# Mutating a nanobody against a Maricaulis thioredoxin domain-containing protein

The target was a thioredoxin domain-containing protein from Maricaulis.

Target sequence: MIRGVRIAAWIAVVGLAGTIGWRYFLVDHAPPPTPLPNLEMTELAGRQAFDPAAIDGPWLLNVWGSWCAPCHAEHPVLMALRSEGIAIYGLNWRDSADDANQFLDDLGDPFHAVMQDRDNLSVIALGVVGAPETLVILDGQILARWPGPLTADALRQTIYPAIDRALRD

Starting nanobody, numbered sequentially rather than by an antibody scheme: EVQLVESGGGVVQPGGSLRLSCAASGFTFSKYPMSWVRQAPGKGPEWVSWISRKGALTFYADSVKGRFTISRDNSKNTLYLQMNSLRPEDTALYYCATDGESLEEVVSSSQGTLVTVSS

Folding the sequences together gives this model.
Amino acid sequence: MIRGVRIAAWIAVVGLAGTIGWRYFLVDHAPPPTPLPNLEMTELAGRQAFDPAAIDGPWLLNVWGSWCAPCHAEHPVLMALRSEGIAIYGLNWRDSADDANQFLDDLGDPFHAVMQDRDNLSVIALGVVGAPETLVILDGQILARWPGPLTADALRQTIYPAIDRALRD
Amino acid sequence: EVQLVESGGGVVQPGGSLRLSCAASGFTFSKYPMSWVRQAPGKGPEWVSWISRKGALTFYADSVKGRFTISRDNSKNTLYLQMNSLRPEDTALYYCATDGESLEEVVSSSQGTLVTVSS
């Protein structure tokens, strides 16, 4: 049976010039990746440390703080993503080590490793203006980012598409 | 080649139930989140539901929350949509999709399965 019985009708409705071509251009016309800056971070006592340059494959960087109410709200989504096998690394921002560790002890630790921002230097370098924010990274490139808490739209439209593009390449 | 084949549609009365299936081949099904998309007569395509690659996360459009349940069986490369308490406004062609496809690409690349809810 011919795939997409409605293809011809929709193409005709949308118009002549490059309709099929624009679908592929628009779908593939994601913003270009940007370089991940050097991140000034310190170790969080009691947690695994990481070096961004040593991470293979696509990974998420989540900027968070124990003081951040939307970070509390998104935490179950981060825990579920970890159970899905997604590599997630934490950048703890404007937080004491005790408060950061209490947050993770209370809610669970979704992170493969966690570092603390040093003196706002890493978040300034990233252009992060608020927590939470999640970035998709591969090979030192920021492929996508989502300011604010992870929602269905974040995962469906931004986070997973970027991961899946990275895995195809 | 990637293939997604929808089935399980039919004609039901309001309040009835149907279970849709989507058989996937040509890619590693378990590595990708999946969606259901529908297109009602004379309307644009509409996202219905989404499931993460291992099923730990599910999301629904407000219009179907509490009535529809998305699930997957990665050992059978199959996606499901259980539709309960069906309404006439659920009448549509239903399509499954991987991520990275626009709604227009989804409805243009597959036949879908027709669900008709009428008294």

All structures and binding outcomes here were predicted by computer, not measured.

## Binder positions 99 and 105

According to the prediction, D99I made the binder worse at holding the target. Binder Asp99 had rested against target Asp164, bringing two negative charges together. Isoleucine removed that repulsion, yet the variant could not be placed reliably, and the contacts did not explain why. The starting design remained the baseline, the best design so far, on which each variant was built.

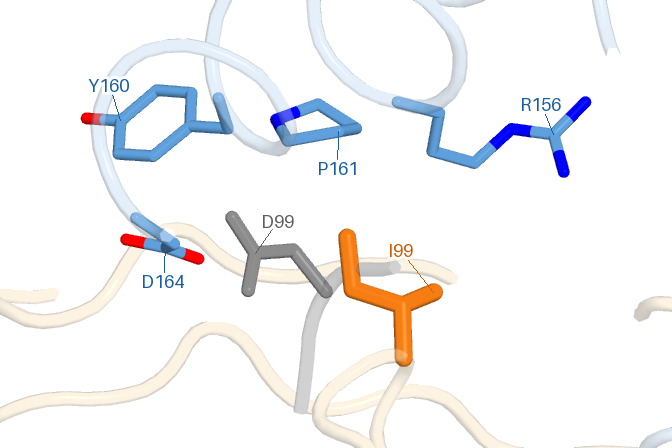
D99I is shown with the old side chain in gray, the new one in orange, and target Arg156, Tyr160, Pro161 and Asp164 in blue. These views use one predicted model apiece and draw its polar contacts as dashes; some don't hold up in repeat predictions, and the text doesn't count them.

In the E105V variant, the predicted interaction with the target was roughly preserved. Binder Glu105 had only grazed target Arg23 and Val27, and valine found no lasting partner, suggesting that this position contributed little. The binder shifted, bringing its Glu101 against target Pro161, Asp164 and Arg165. The mutation was not kept.

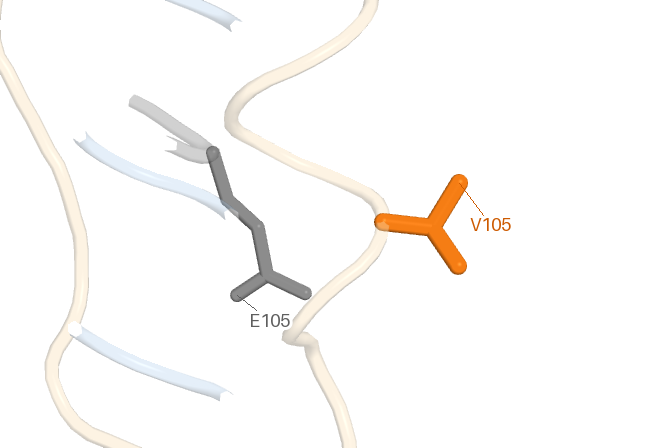
E105V is shown with the old binder laid onto the new pose and no target residue near enough to draw.

## Around target Glu84

In the model, S52N rendered the binder far less sticky toward the target. Binder Ser52 had hydrogen-bonded to target Glu84, as had the backbone of binder residues 53 to 56. With asparagine, no dependable binding arrangement emerged, perhaps because a longer polar group disturbed that network. Serine stayed.

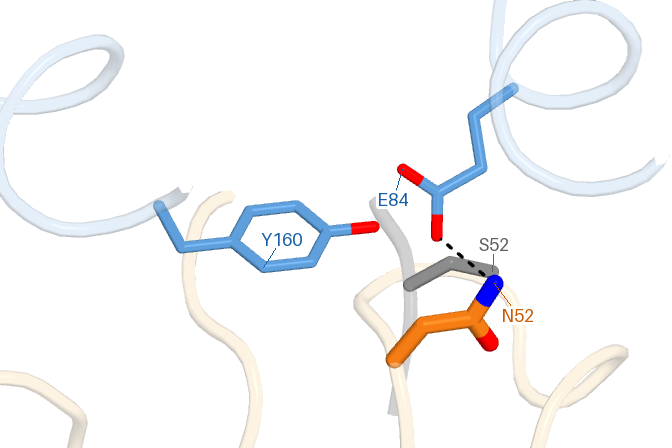
S52N is shown beside target Glu84 and Tyr160.

When S52F was tried, modelled binding rose. Phenylalanine gave up serine's hydrogen bond but lay against target Leu81, Glu84, Ile86 and Tyr160. In the adjusted pose, binder Phe59 reached target Thr151, while binder Trp50 left target Tyr160. Covering this largely hydrophobic patch with a ring probably outweighed the lost bond. This variant became the baseline.

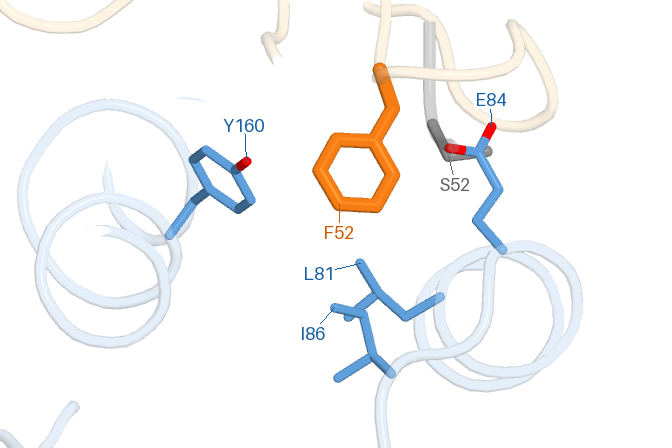
S52F is shown among target Leu81, Glu84, Ile86 and Tyr160.

Y32E with K54N was expected to weaken binding greatly. Binder Tyr32 had brushed target Tyr160, Asp164 and Arg168, while binder Lys54 had leaned on target Glu84 and bonded to it through the backbone. The variant had no reliable pose and was discarded. Adding a negative charge and removing a positive one may have suited these acidic neighbours poorly.

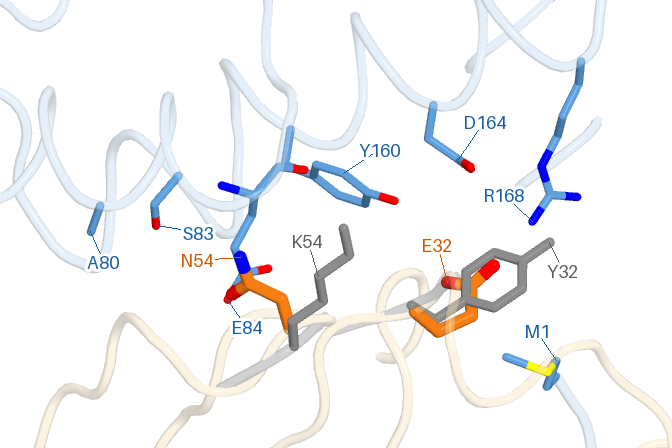
Y32E and K54N are laid onto the earlier pose, near target residues including Glu84, Tyr160, Asp164 and Arg168.

Y32S with K54S probably left the binder holding the target much less tightly, as computed. Again the complex was too uncertain to show what replaced the contacts of binder Tyr32 and Lys54. No acid was added this time, so a new negative charge could not explain both results. Neither mutation was kept.

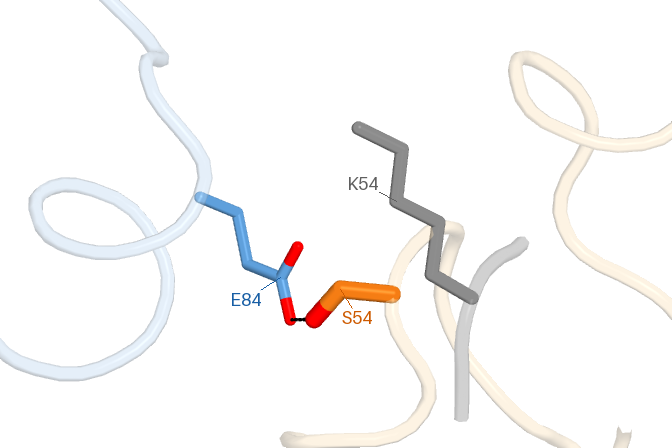
K54S is shown beside target Glu84.

According to the prediction, R53K with K54S made the binder far worse at holding the target. Binder Arg53 had gripped target Glu84 through hydrogen bonds and a salt bridge, whereas lysine hardly reached it. Binder Ser54 kept the backbone bond to Glu84 and added one from its side chain, but binder Gly55 lost its bond. The thinner network was a plausible cause, though neither mutation was tested alone. The baseline stood.

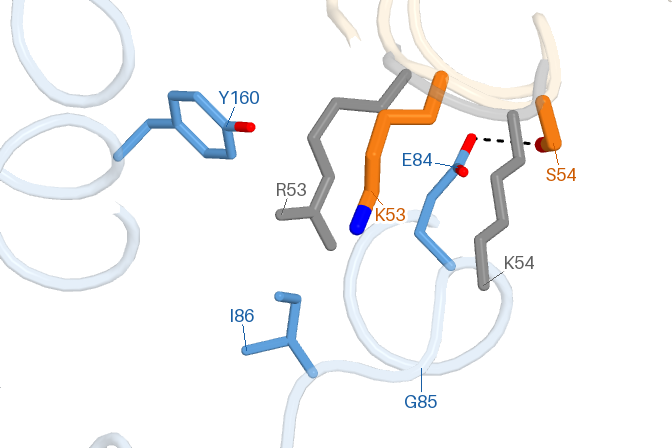
R53K and K54S are shown with target Glu84, Gly85, Ile86 and Tyr160.

## Around target Tyr160 and Arg156

In the variant with F52H and D99E, the predicted interaction was severely weakened. Binder Phe52 and Asp99 had both touched target Tyr160, and their replacements could not be positioned with confidence. Histidine's polar ring may have matched target Leu81 and Ile86 poorly, but the longer acid could also have contributed. Both were dropped.

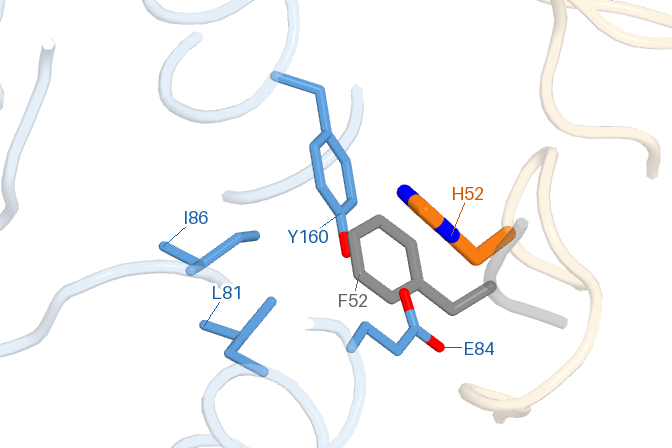
F52H is shown among target Leu81, Glu84, Ile86 and Tyr160.

In the model, P33L rendered the binder less sticky. Leucine met target Tyr160 just as proline had, but the binder moved. Its Arg53 gained a salt bridge to target Asp164 and lost a bond to the Glu84 backbone, while its Leu57 and Phe59 left target Val77 and Thr151, respectively. Proline, whose rigid ring may have helped position its neighbours, was retained.

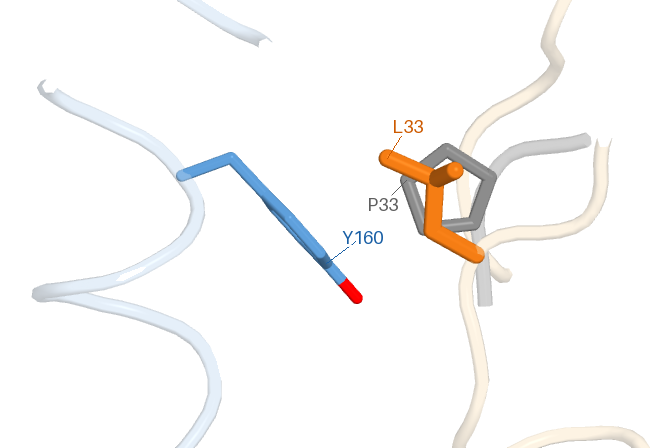
P33L is shown against target Tyr160.

When W50Q was tried, modelled binding dropped sharply. Binder Trp50 had lain against target Leu155 and Arg156, and the glutamine variant yielded no trustworthy complex. A smaller, polar side chain probably could not replace a broad ring against leucine and the long arm of arginine. Tryptophan stayed.

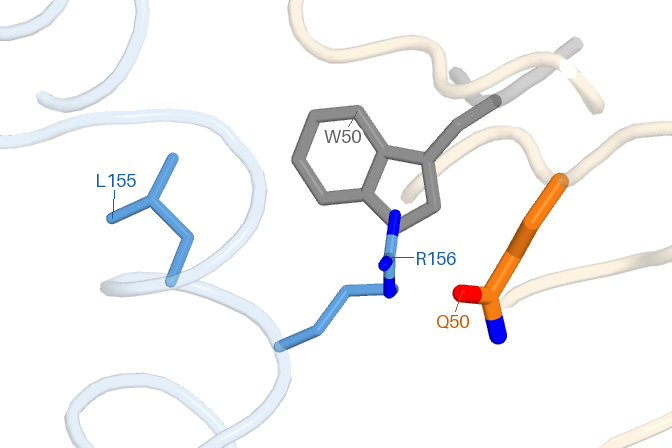
W50Q is shown with target Leu155 and Arg156.

## Binder position 108

S108G was expected to leave binding about as it was. Although the pose moved, neither serine nor glycine made a consistent contact with the target, which fitted the neutral result. The baseline was unchanged.

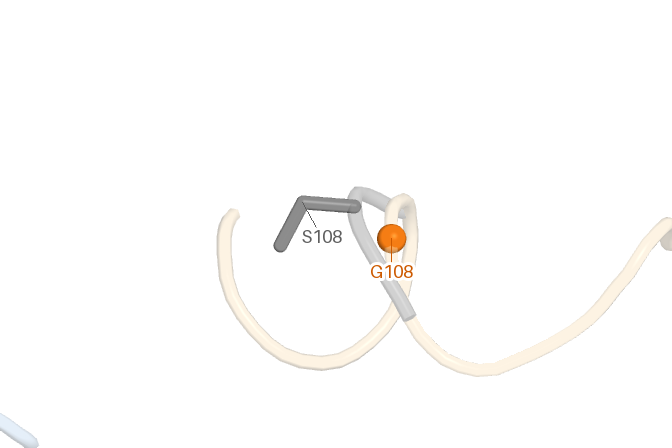
S108G is shown with the old binder laid onto the new pose and no target residue within drawing range.

## Along target residues 151 to 168 and the neighbouring helix

F59W with G100N probably left the binder holding the target more tightly, as computed. Binder Phe59 had touched target Thr151, Ala152 and Leu155. Tryptophan instead lay against Asp153 and Arg156 and hydrogen-bonded to Asp153, something phenylalanine, with no ring NH, could not do. Binder Asn100 just reached target Arg168, where glycine had had no regular partner. Binder Phe52 also gained target Leu155, while binder Trp47 lost Arg156. Both mutations entered the baseline, with their separate contributions unknown.

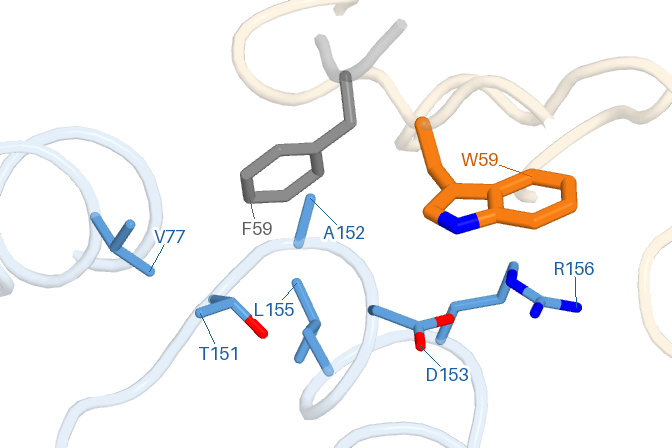
F59W is shown with target Val77, Thr151, Ala152, Asp153, Leu155 and Arg156.

According to the prediction, K54G with W59F made the binder worse at holding the target. Binder Phe59 returned to its earlier partners, forfeiting the bond to target Asp153. Binder Gly54 kept its backbone bond to target Glu84 but lost lysine's packing, and binder Arg53 lost its salt bridge there. Either mutation could have been responsible, and neither was kept.

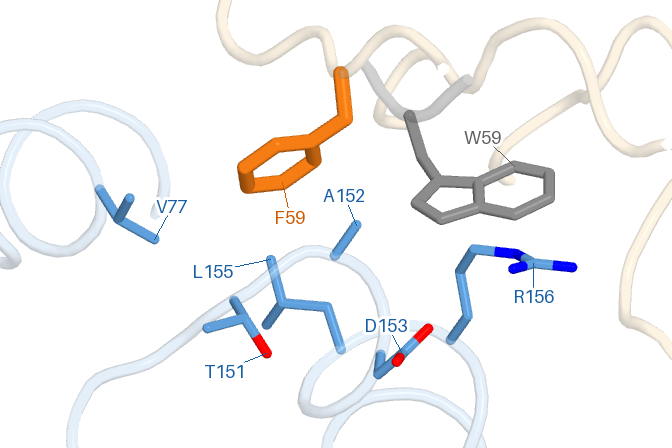
W59F is shown with target Val77, Thr151, Ala152, Asp153, Leu155 and Arg156.

In the P33A variant, the predicted interaction was greatly weakened. Alanine still touched target Tyr160 and added a backbone hydrogen bond to it, and binder Asp99 gained a salt bridge to target Arg168. However, binder Arg53 lost its backbone bond and salt bridge to target Glu84, an indirect cost that may have outweighed those gains. Proline stayed.

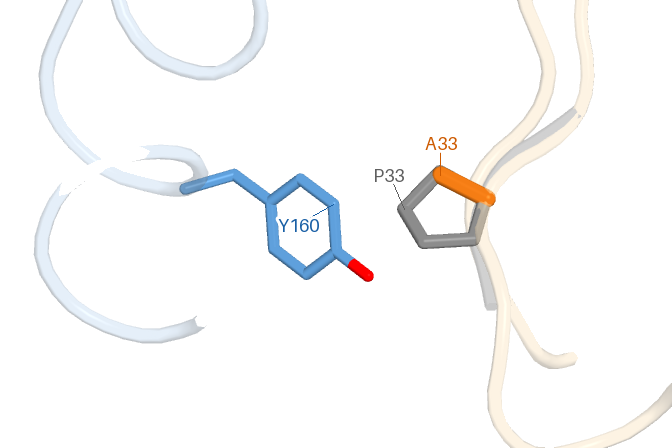
P33A is shown beside target Tyr160, with the old binder laid onto the new pose.

In the model, F52M rendered the binder far less sticky. Methionine reached most of phenylalanine's partners but traded target Ile86 for Ala80. As the pose changed, binder Arg53 lost its salt bridge to target Glu84 and binder Leu57 left target Leu81, though contacts formed elsewhere. The site apparently preferred a rigid, nonpolar ring to a flexible chain, and Phe52 was retained.

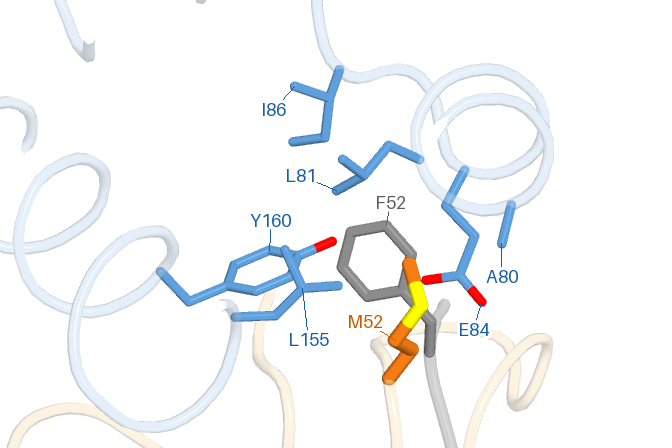
F52M is shown among target Ala80, Leu81, Glu84, Ile86, Leu155 and Tyr160.

When N100Y was tried, modelled binding rose. Asparagine had only skimmed target Arg168, whereas tyrosine settled against target Tyr160 and Asp164. The binder shifted, and its Trp47, Arg53 and Asp99 gained packing against target Ile7, Glu84 and Arg6, respectively. The larger ring probably helped both by covering more surface and by favoring this pose. The variant became the baseline.

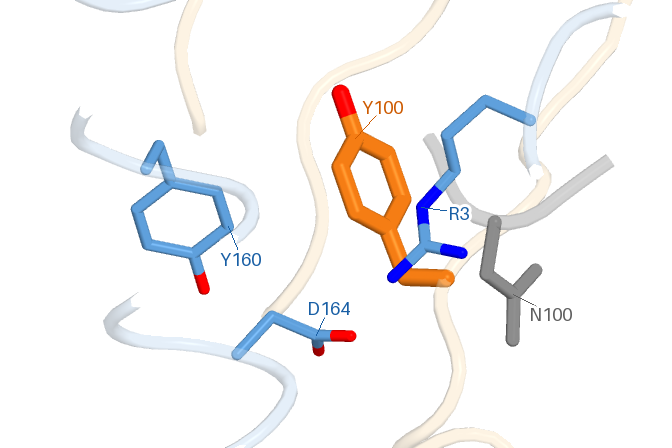
N100Y is shown with target Arg3, Tyr160 and Asp164, with the old binder laid onto the new pose.

P33A, repeated on this baseline, was expected to weaken binding greatly. Alanine preserved the contact with target Tyr160, but the pose changed, the newly gained packing of binder Trp47, Arg53 and Asp99 vanished, and Asp99 approached the like charge of target Asp164. Proline again seemed to support contacts beyond its own, and it stayed.

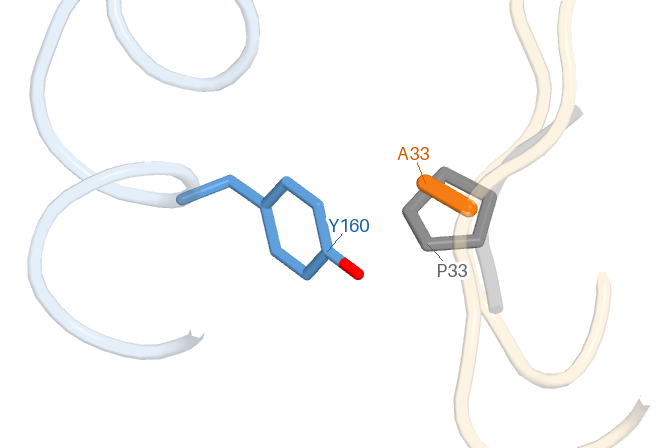
P33A is shown against target Tyr160.

P33A with L57I probably left the binder holding the target much less tightly, as computed. Binder Ala33 kept target Tyr160 and added a backbone bond to it. Binder Ile57 kept leucine's contacts with target Ala80 and Leu81 but exchanged Val77 for Ala152 and Leu155. Binder Arg53 lost its salt bridge to target Glu84. Because P33A alone had carried a large predicted penalty, L57I could not be judged beyond its failure to offset it. Both were dropped.

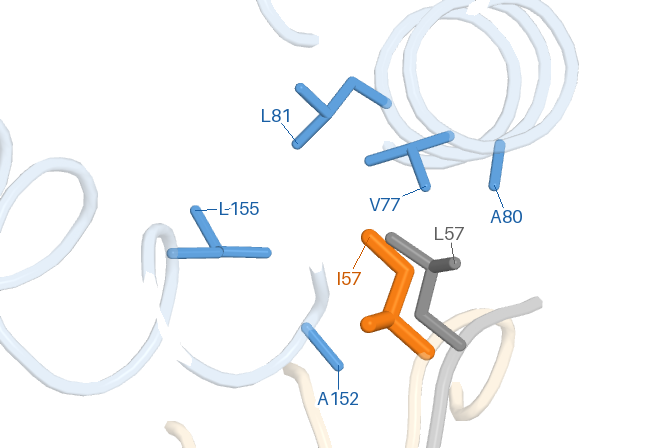
L57I is shown with target Val77, Ala80, Leu81, Ala152 and Leu155.

## The whole interface

The best design carried S52F, F59W and G100Y, the last by way of asparagine. Its interface was modelled with confidence, and it was predicted to bind far better than the starting nanobody.

Final sequence: EVQLVESGGGVVQPGGSLRLSCAASGFTFSKYPMSWVRQAPGKGPEWVSWIFRKGALTWYADSVKGRFTISRDNSKNTLYLQMNSLRPEDTALYYCATDYESLEEVVSSSQGTLVTVSS

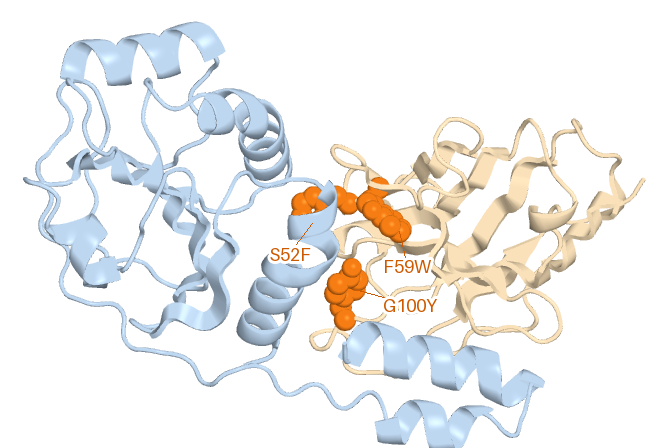
The final complex is shown with the target in pale blue, the binder in pale orange and the side chains that differ from the start as orange spheres.

The predictions favored aromatic side chains at three binder positions: phenylalanine at 52 for the patch around target Leu81, Ile86 and Tyr160, tyrosine at 100 against Tyr160 and Asp164, and tryptophan at 50 against Leu155 and Arg156. Tryptophan at 59, bonding to target Asp153, also appeared useful, though it was only tested in paired mutations. They further favored keeping binder Pro33 against target Tyr160, and the binder's loop from Arg53 to Ala56 around target Glu84, with arginine supplying the salt bridge.

The predictions disfavored asparagine or methionine at binder position 52, glutamine at 50, alanine or leucine at 33, isoleucine at 99, and every pair that removed Lys54. The mutations at 105 and 108 made little difference. A new local contact was often not enough to improve predicted binding when the network around target Glu84 loosened in exchange.